Designing a minibinder against a Bacteroidota acyltransferase

The target is an acyltransferase from Bacteroidota, possibly a single domain of the enzyme.

Target sequence: MKRLLQIFSSSQLIRPVSKLILYTIGFLERIWSNIKYRALVHECSNSICHFTTEIKYGENIKVGKDTRIGKNCTLGGKGGITIGRNVVLSKFVTIETAGLDLAEGPPYNHHIAKPIFIEDGVWIGTNSSVLSGITIGKNSIIGAGVVVTKDIPANSIIVGLGNRNLK

Starting minibinder sequence: MSDAEKLAKALTDEELEKALKPLGGVVVMSIDYYFELAKKHGVPAAERPEDMVEAHLAVLDEYLRRKAAQ

All structures and effects on binding described here are inferred by computation, not observed in experiments.

1. The replacement V27E is predicted to weaken binding. In the starting design, which is the first baseline, binder Val27 lies in the second strand, forms a backbone hydrogen bond with target Val159 and packs against target Leu161. The glutamate variant cannot be placed on the target with confidence. A long, charged side chain is probably a poor neighbor for these nonpolar residues, since it must shed water without an obvious partner for its charge. Val27 stays.

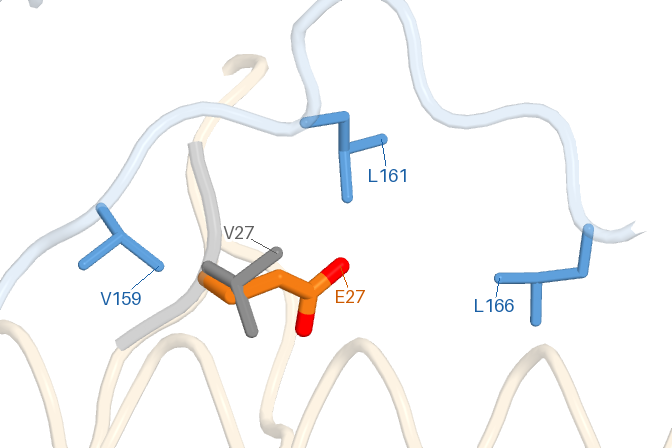
V27E beside target Val159, Leu161 and Leu166, with the old side chain in gray, the new one in orange and target residues in blue. Here and below, any dashes link polar atoms that lie close in one sampled model; the text counts only contacts that most of the models share.

2. With M52L, predicted affinity decreases. Binder Met52, in the C-terminal helix, rests against target Ile141, whereas the leucine variant has no reliable bound model. Both residues are hydrophobic, so the difference may be one of shape: leucine branches early and may not reach as far across this patch. The baseline is unchanged.

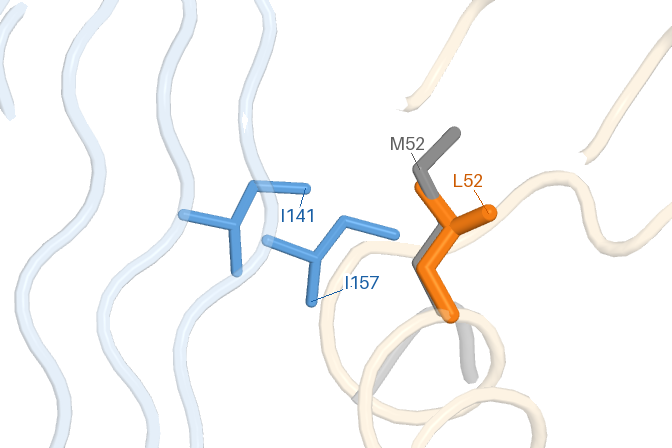
M52L with target Ile141 and Ile157.

3. P22R is predicted to weaken binding greatly. Pro22, in the binder's first strand, packs against target Leu166, and with arginine the position of the binder becomes uncertain. Proline offers a compact nonpolar ring and restricts the backbone. Arginine is flexible and charged, so it may sacrifice both the packing and the local shape. Pro22 is retained.

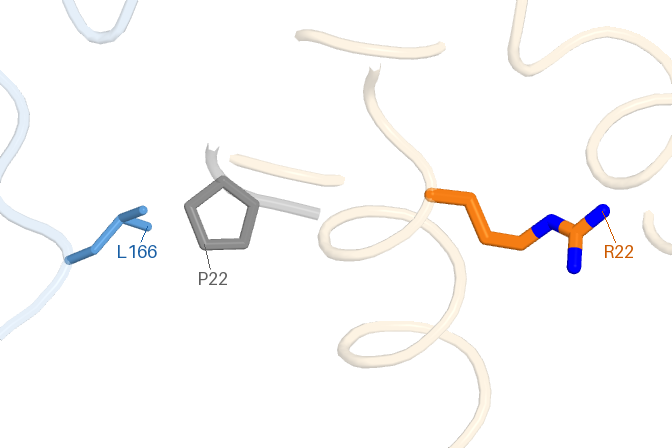
P22R near target Leu166, with the variant superimposed on the earlier design's pose.

4. Predicted affinity increases greatly with V26N. Val26, in the binder's second strand, packs against target Ile158. Asparagine preserves that contact and adds a hydrogen bond to the backbone of target Val147. The likely lesson is that a site lined with hydrophobic side chains can still expose polar backbone groups, which a short amide can satisfy and valine's side chain cannot. This variant becomes the baseline.

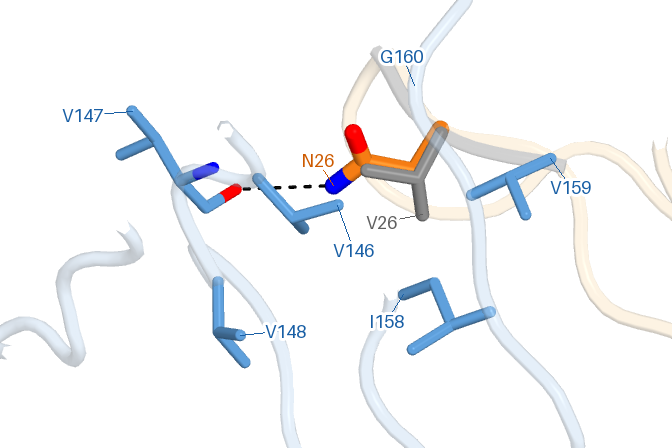
V26N among target Val146, Val147, Val148, Ile158, Val159 and Gly160.

5. M52F is predicted to strengthen binding. Where the binder's methionine packs against target Ile141, phenylalanine reaches both Ile141 and Ile157. Its broad ring appears to bridge the isoleucines and cover more nonpolar surface. Together with the leucine result in trial 2, this suggests that reach and shape matter here, beyond hydrophobicity alone. The baseline now carries V26N+M52F.

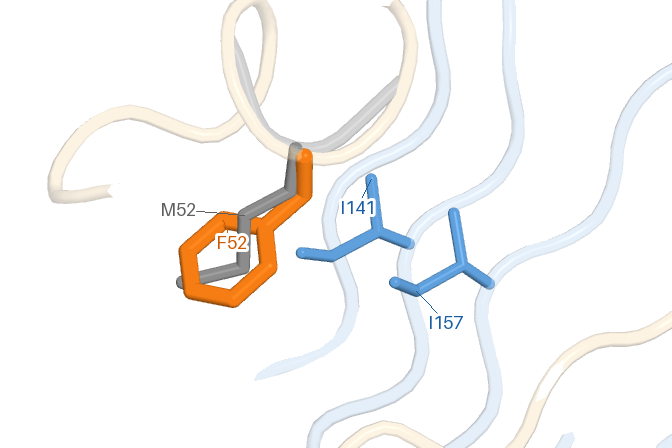
M52F next to target Ile141 and Ile157.

6. E50V brings a large decrease in predicted affinity. Glu50, in the binder's C-terminal helix, packs against target Trp123, but the valine variant yields no trustworthy complex. Glutamate can lay its methylene groups against an aromatic ring while leaving its charge in water. Valine is shorter and less favorable in a helix, and either property could account for the loss. Glu50 is kept.

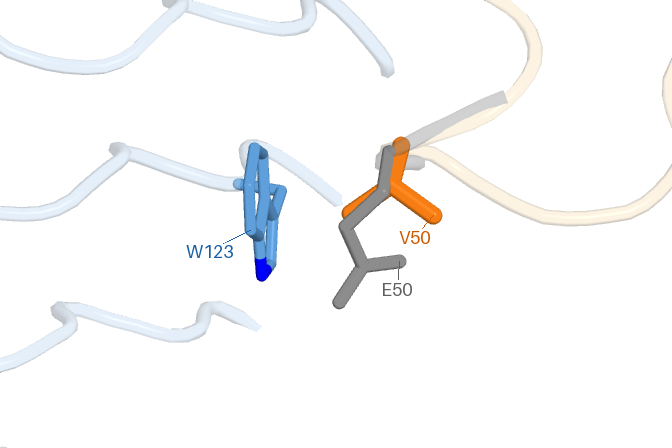
E50V alongside target Trp123.

7. N26V, which restores the starting residue, is predicted to weaken binding sharply. Binder Asn26 hydrogen-bonds to the backbone of target Val147 and packs against Ile158; without it, the binding mode is no longer well defined. The reversal supports the inference from trial 4 that the amide is an important anchor, and suggests that Phe52 cannot compensate for its removal. Asn26 remains in the baseline.

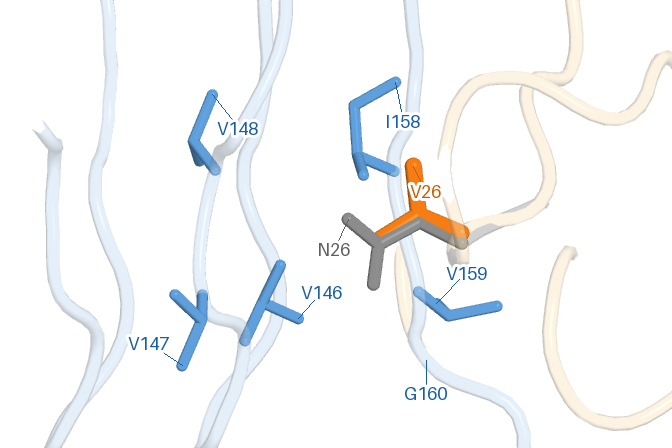
N26V surrounded by target Val146 to Val148 and Ile158 to Gly160.

8. S30N leaves predicted affinity essentially unchanged. At this position in the binder's second strand, serine and asparagine both only graze target Asn155. Elsewhere, the contacts around target Leu166 are reshuffled: binder Pro22, which has slipped away in the current baseline, packs against it again, Tyr63 hydrogen-bonds to its backbone, and Leu64 loses touch with it. Position 30 seems peripheral enough to accept either small polar residue. The baseline keeps serine.

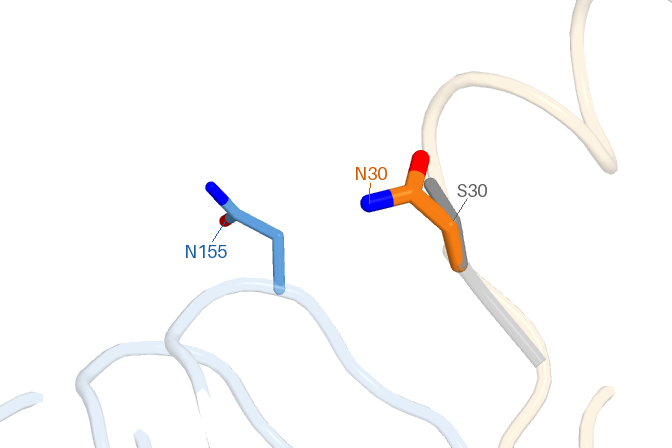
S30N near target Asn155.

9. G25A is predicted to weaken binding. Gly25, in the loop between the binder's strands, lies at the fringe of target Gly160 and Leu161. Alanine gains a backbone hydrogen bond with Leu161, but binder Gly24 loses its hydrogen bond to target Thr149, and binder His56 no longer packs against target Ile158. The added methyl group may bias the loop toward a shape that costs more than the new bond returns. Gly25 stays.

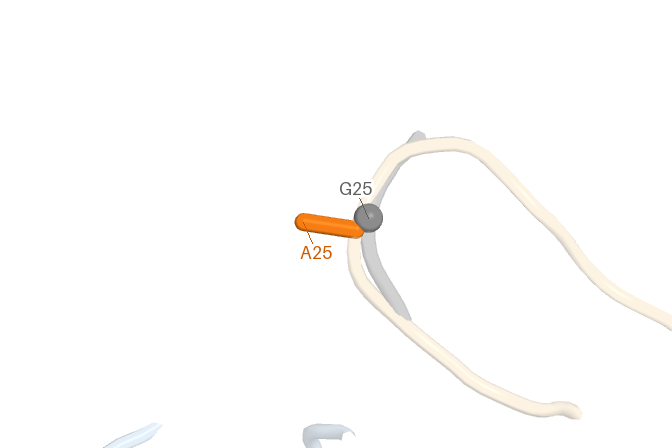
G25A, with no target residue close enough to be drawn.

10. Predicted affinity decreases with G24S. In the same binder loop, the backbone hydrogen bond from Gly24 to target Thr149 gives way to packing of serine against target Lys150. Binder Pro22 gains contact with target Leu166, and Gly25 forms a backbone hydrogen bond with target Leu161, but these gains evidently do not suffice. Trials 9 and 10 both lose the Thr149 bond, which suggests that the conformational freedom of the glycines helps the loop make it. The replacement is discarded.

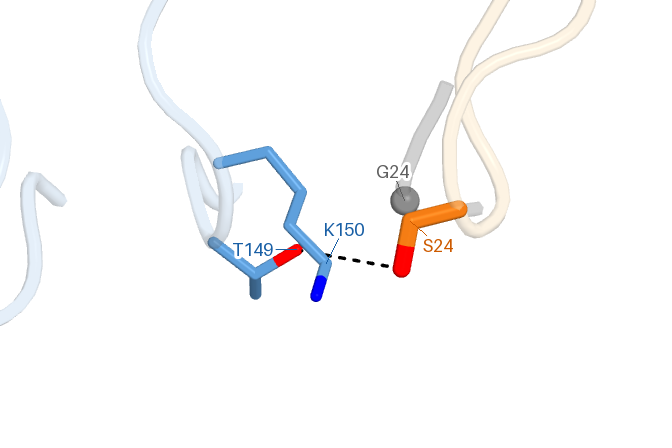
G24S with target Thr149 and Lys150.

11. For D61Y, the prediction is much weaker binding. Asp61, in the binder's C-terminal helix, forms a salt bridge with target Arg164. Tyrosine packs against the arginine but has no negative charge to pair with it, and neighboring binder Leu60 also loses its contact with Arg164. Aromatic packing therefore seems a poor substitute for charge complementarity at this site. Asp61 is retained.

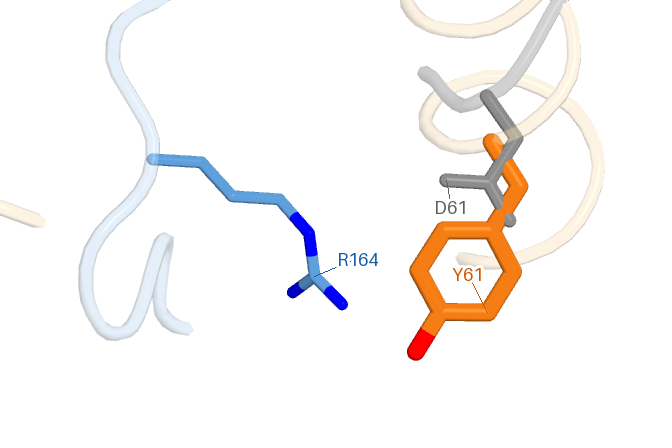
D61Y beside target Arg164.

12. V27S is predicted to strengthen binding greatly. Like valine, the binder's serine makes a backbone hydrogen bond with target Val159 and packs against Leu161, so its own contacts do not explain the gain. The differences lie around it. Binder Leu20 and Pro22 now pack against target Leu166, and Gly25 forms a backbone hydrogen bond with target Leu161, while binder Leu60 loses contact with target Arg164 and Leu64 with target Leu166. A small, uncharged side chain may let the neighboring segment settle closer to the target, a reading that also fits the decrease with the larger, charged glutamate in trial 1. The baseline becomes V26N+V27S+M52F.

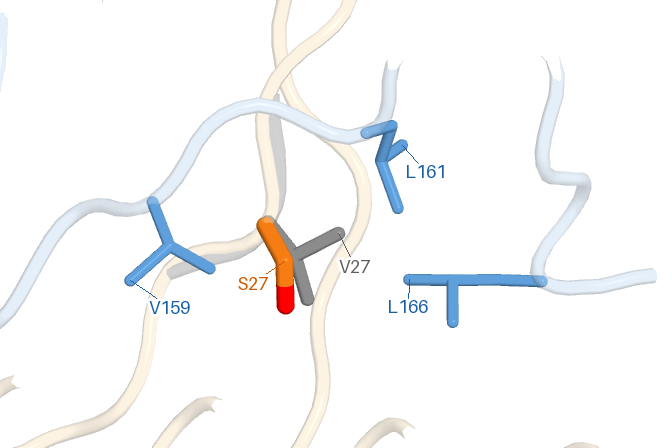
V27S with target Val159, Leu161 and Leu166.

13. L23A lowers predicted affinity. Leu23, in the binder's first strand, packs against target Lys150, whereas alanine only brushes Thr149 and Lys150. Although lysine ends in a charge, the rest of its side chain offers a nonpolar surface. Leucine is long enough to use that surface, and shortening it probably gives up useful packing. Leu23 stays.

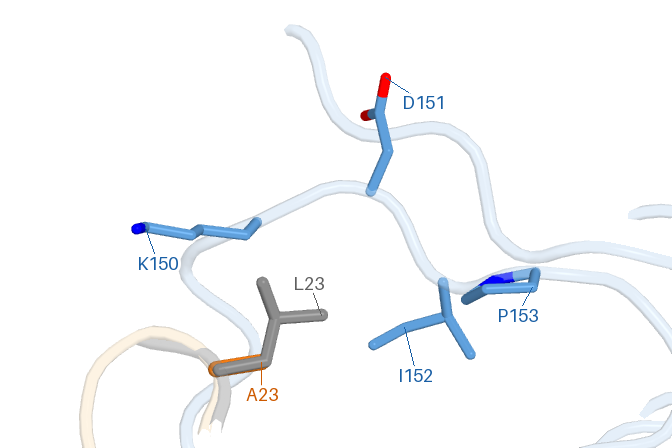
L23A near target Lys150, Asp151, Ile152 and Pro153.

14. M29F makes no appreciable difference to predicted affinity. Met29, in the binder's second strand, forms a backbone hydrogen bond with target Ile157. Phenylalanine preserves the bond and also packs against that isoleucine. The position may contribute mainly through its backbone, and an added contact does not necessarily improve a design. The baseline keeps methionine.

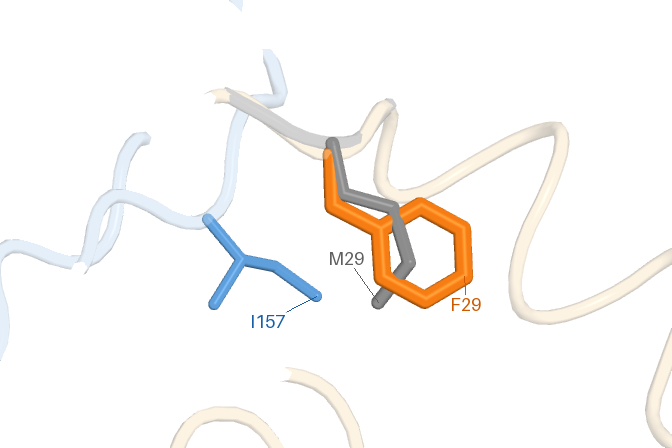
M29F next to target Ile157.

15. A large decrease in predicted affinity follows L64N. Leu64, late in the binder's C-terminal helix, packs against target Arg164, and the asparagine variant has no dependable placement on the target. Leucine can cover the nonpolar portion of arginine and favors a helical backbone. Asparagine does both poorly, which may loosen this end of the interface. The replacement is not carried forward.

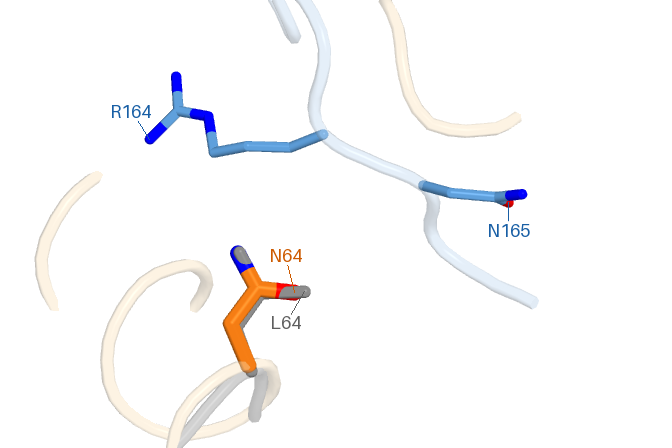
L64N near target Arg164 and Asn165, with the variant overlaid on the earlier design's pose.

16. P49Y is predicted to weaken binding severely. Binder Pro49, near the beginning of the C-terminal helix, packs against target Trp123. With tyrosine, the modelled complex is too uncertain for contacts to be assigned. Proline fits well against aromatic rings and suits the first turn of a helix, while the much larger tyrosine may crowd the site or disturb that turn. Pro49 is kept.

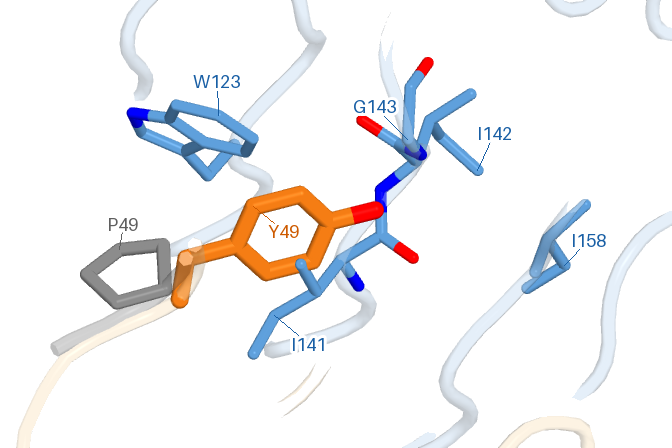
P49Y, laid onto the earlier design's pose, with target Trp123, Ile141, Ile142, Gly143 and Ile158.

17. With L57F, predicted affinity falls steeply. Leu57, midway along the binder's C-terminal helix, packs against target Val159, but no convincing bound arrangement emerges for phenylalanine. The rigid ring may be too bulky for the space between the helix and the target strand. The enlargement that helps at position 52 thus does not transfer to this hydrophobic site, and Leu57 remains.

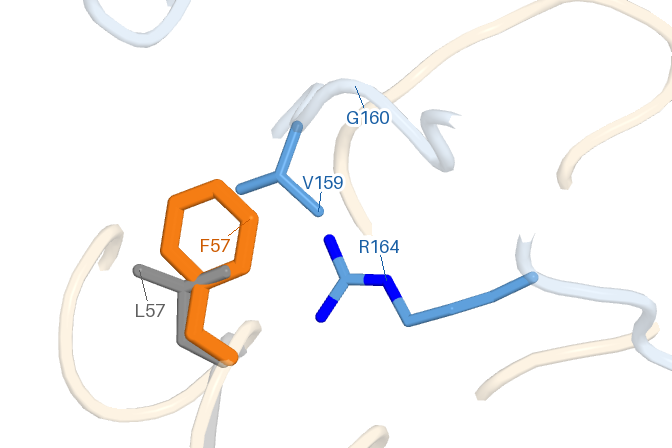
L57F, superimposed on the earlier design's pose, near target Val159, Gly160 and Arg164.

The best design overall is V26N+V27S+M52F. It is predicted to bind much more strongly than the starting design, and its interface is modelled with confidence.

Final sequence: MSDAEKLAKALTDEELEKALKPLGGNSVMSIDYYFELAKKHGVPAAERPEDFVEAHLAVLDEYLRRKAAQ

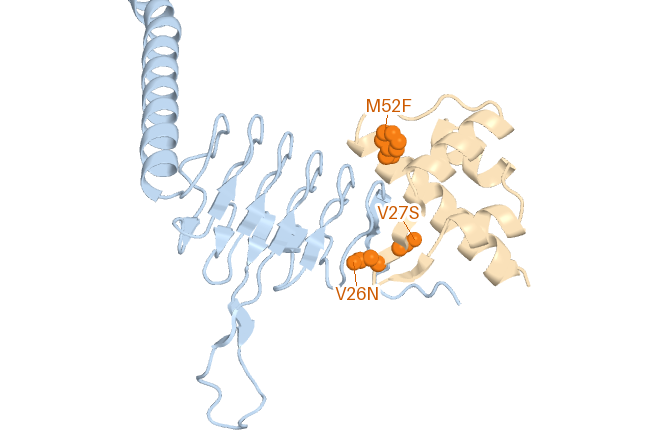
The whole final complex, with the target in pale blue, the binder in pale orange and the side chains that differ from the start as orange spheres.

The predictions favor a binder that pairs its backbone with the target strand from Ser156 to Gly160 and the loops on either side. Binder Gly25, Ser27, Met29 and Ile31 make backbone hydrogen bonds with target Leu161, Val159, Ile157 and Asn155, respectively. Along this segment, the preferred side chains are a short amide at position 26, to reach the backbone of target Val147, and a small, uncharged residue at 27. Glycines at 24 and 25 appear to preserve the bond to target Thr149. Ahead of them, Pro22 and Leu23 supply nonpolar packing against target Leu166 and Lys150. Positions 29 and 30 tolerate the replacements tried. Binder Val28, Ile31, Val53, His56 and Tyr63 also contact the target, but their preferences are untested.

On the binder's C-terminal helix, the predictions favor proline at 49 and glutamate at 50 against target Trp123, an aromatic ring at 52 across target Ile141 and Ile157, and leucine at 57 against target Val159. Target Arg164 is best met by a negative charge at 61 together with a hydrophobic side chain at 64. The changes to avoid are long, charged residues at 22 or 27, side chains on the loop glycines, bulky rings at 49 or 57, shorter side chains at 23, 50 or 52, a small polar residue at 64, and removal of either the Asn26 hydrogen bond or the Asp61 salt bridge.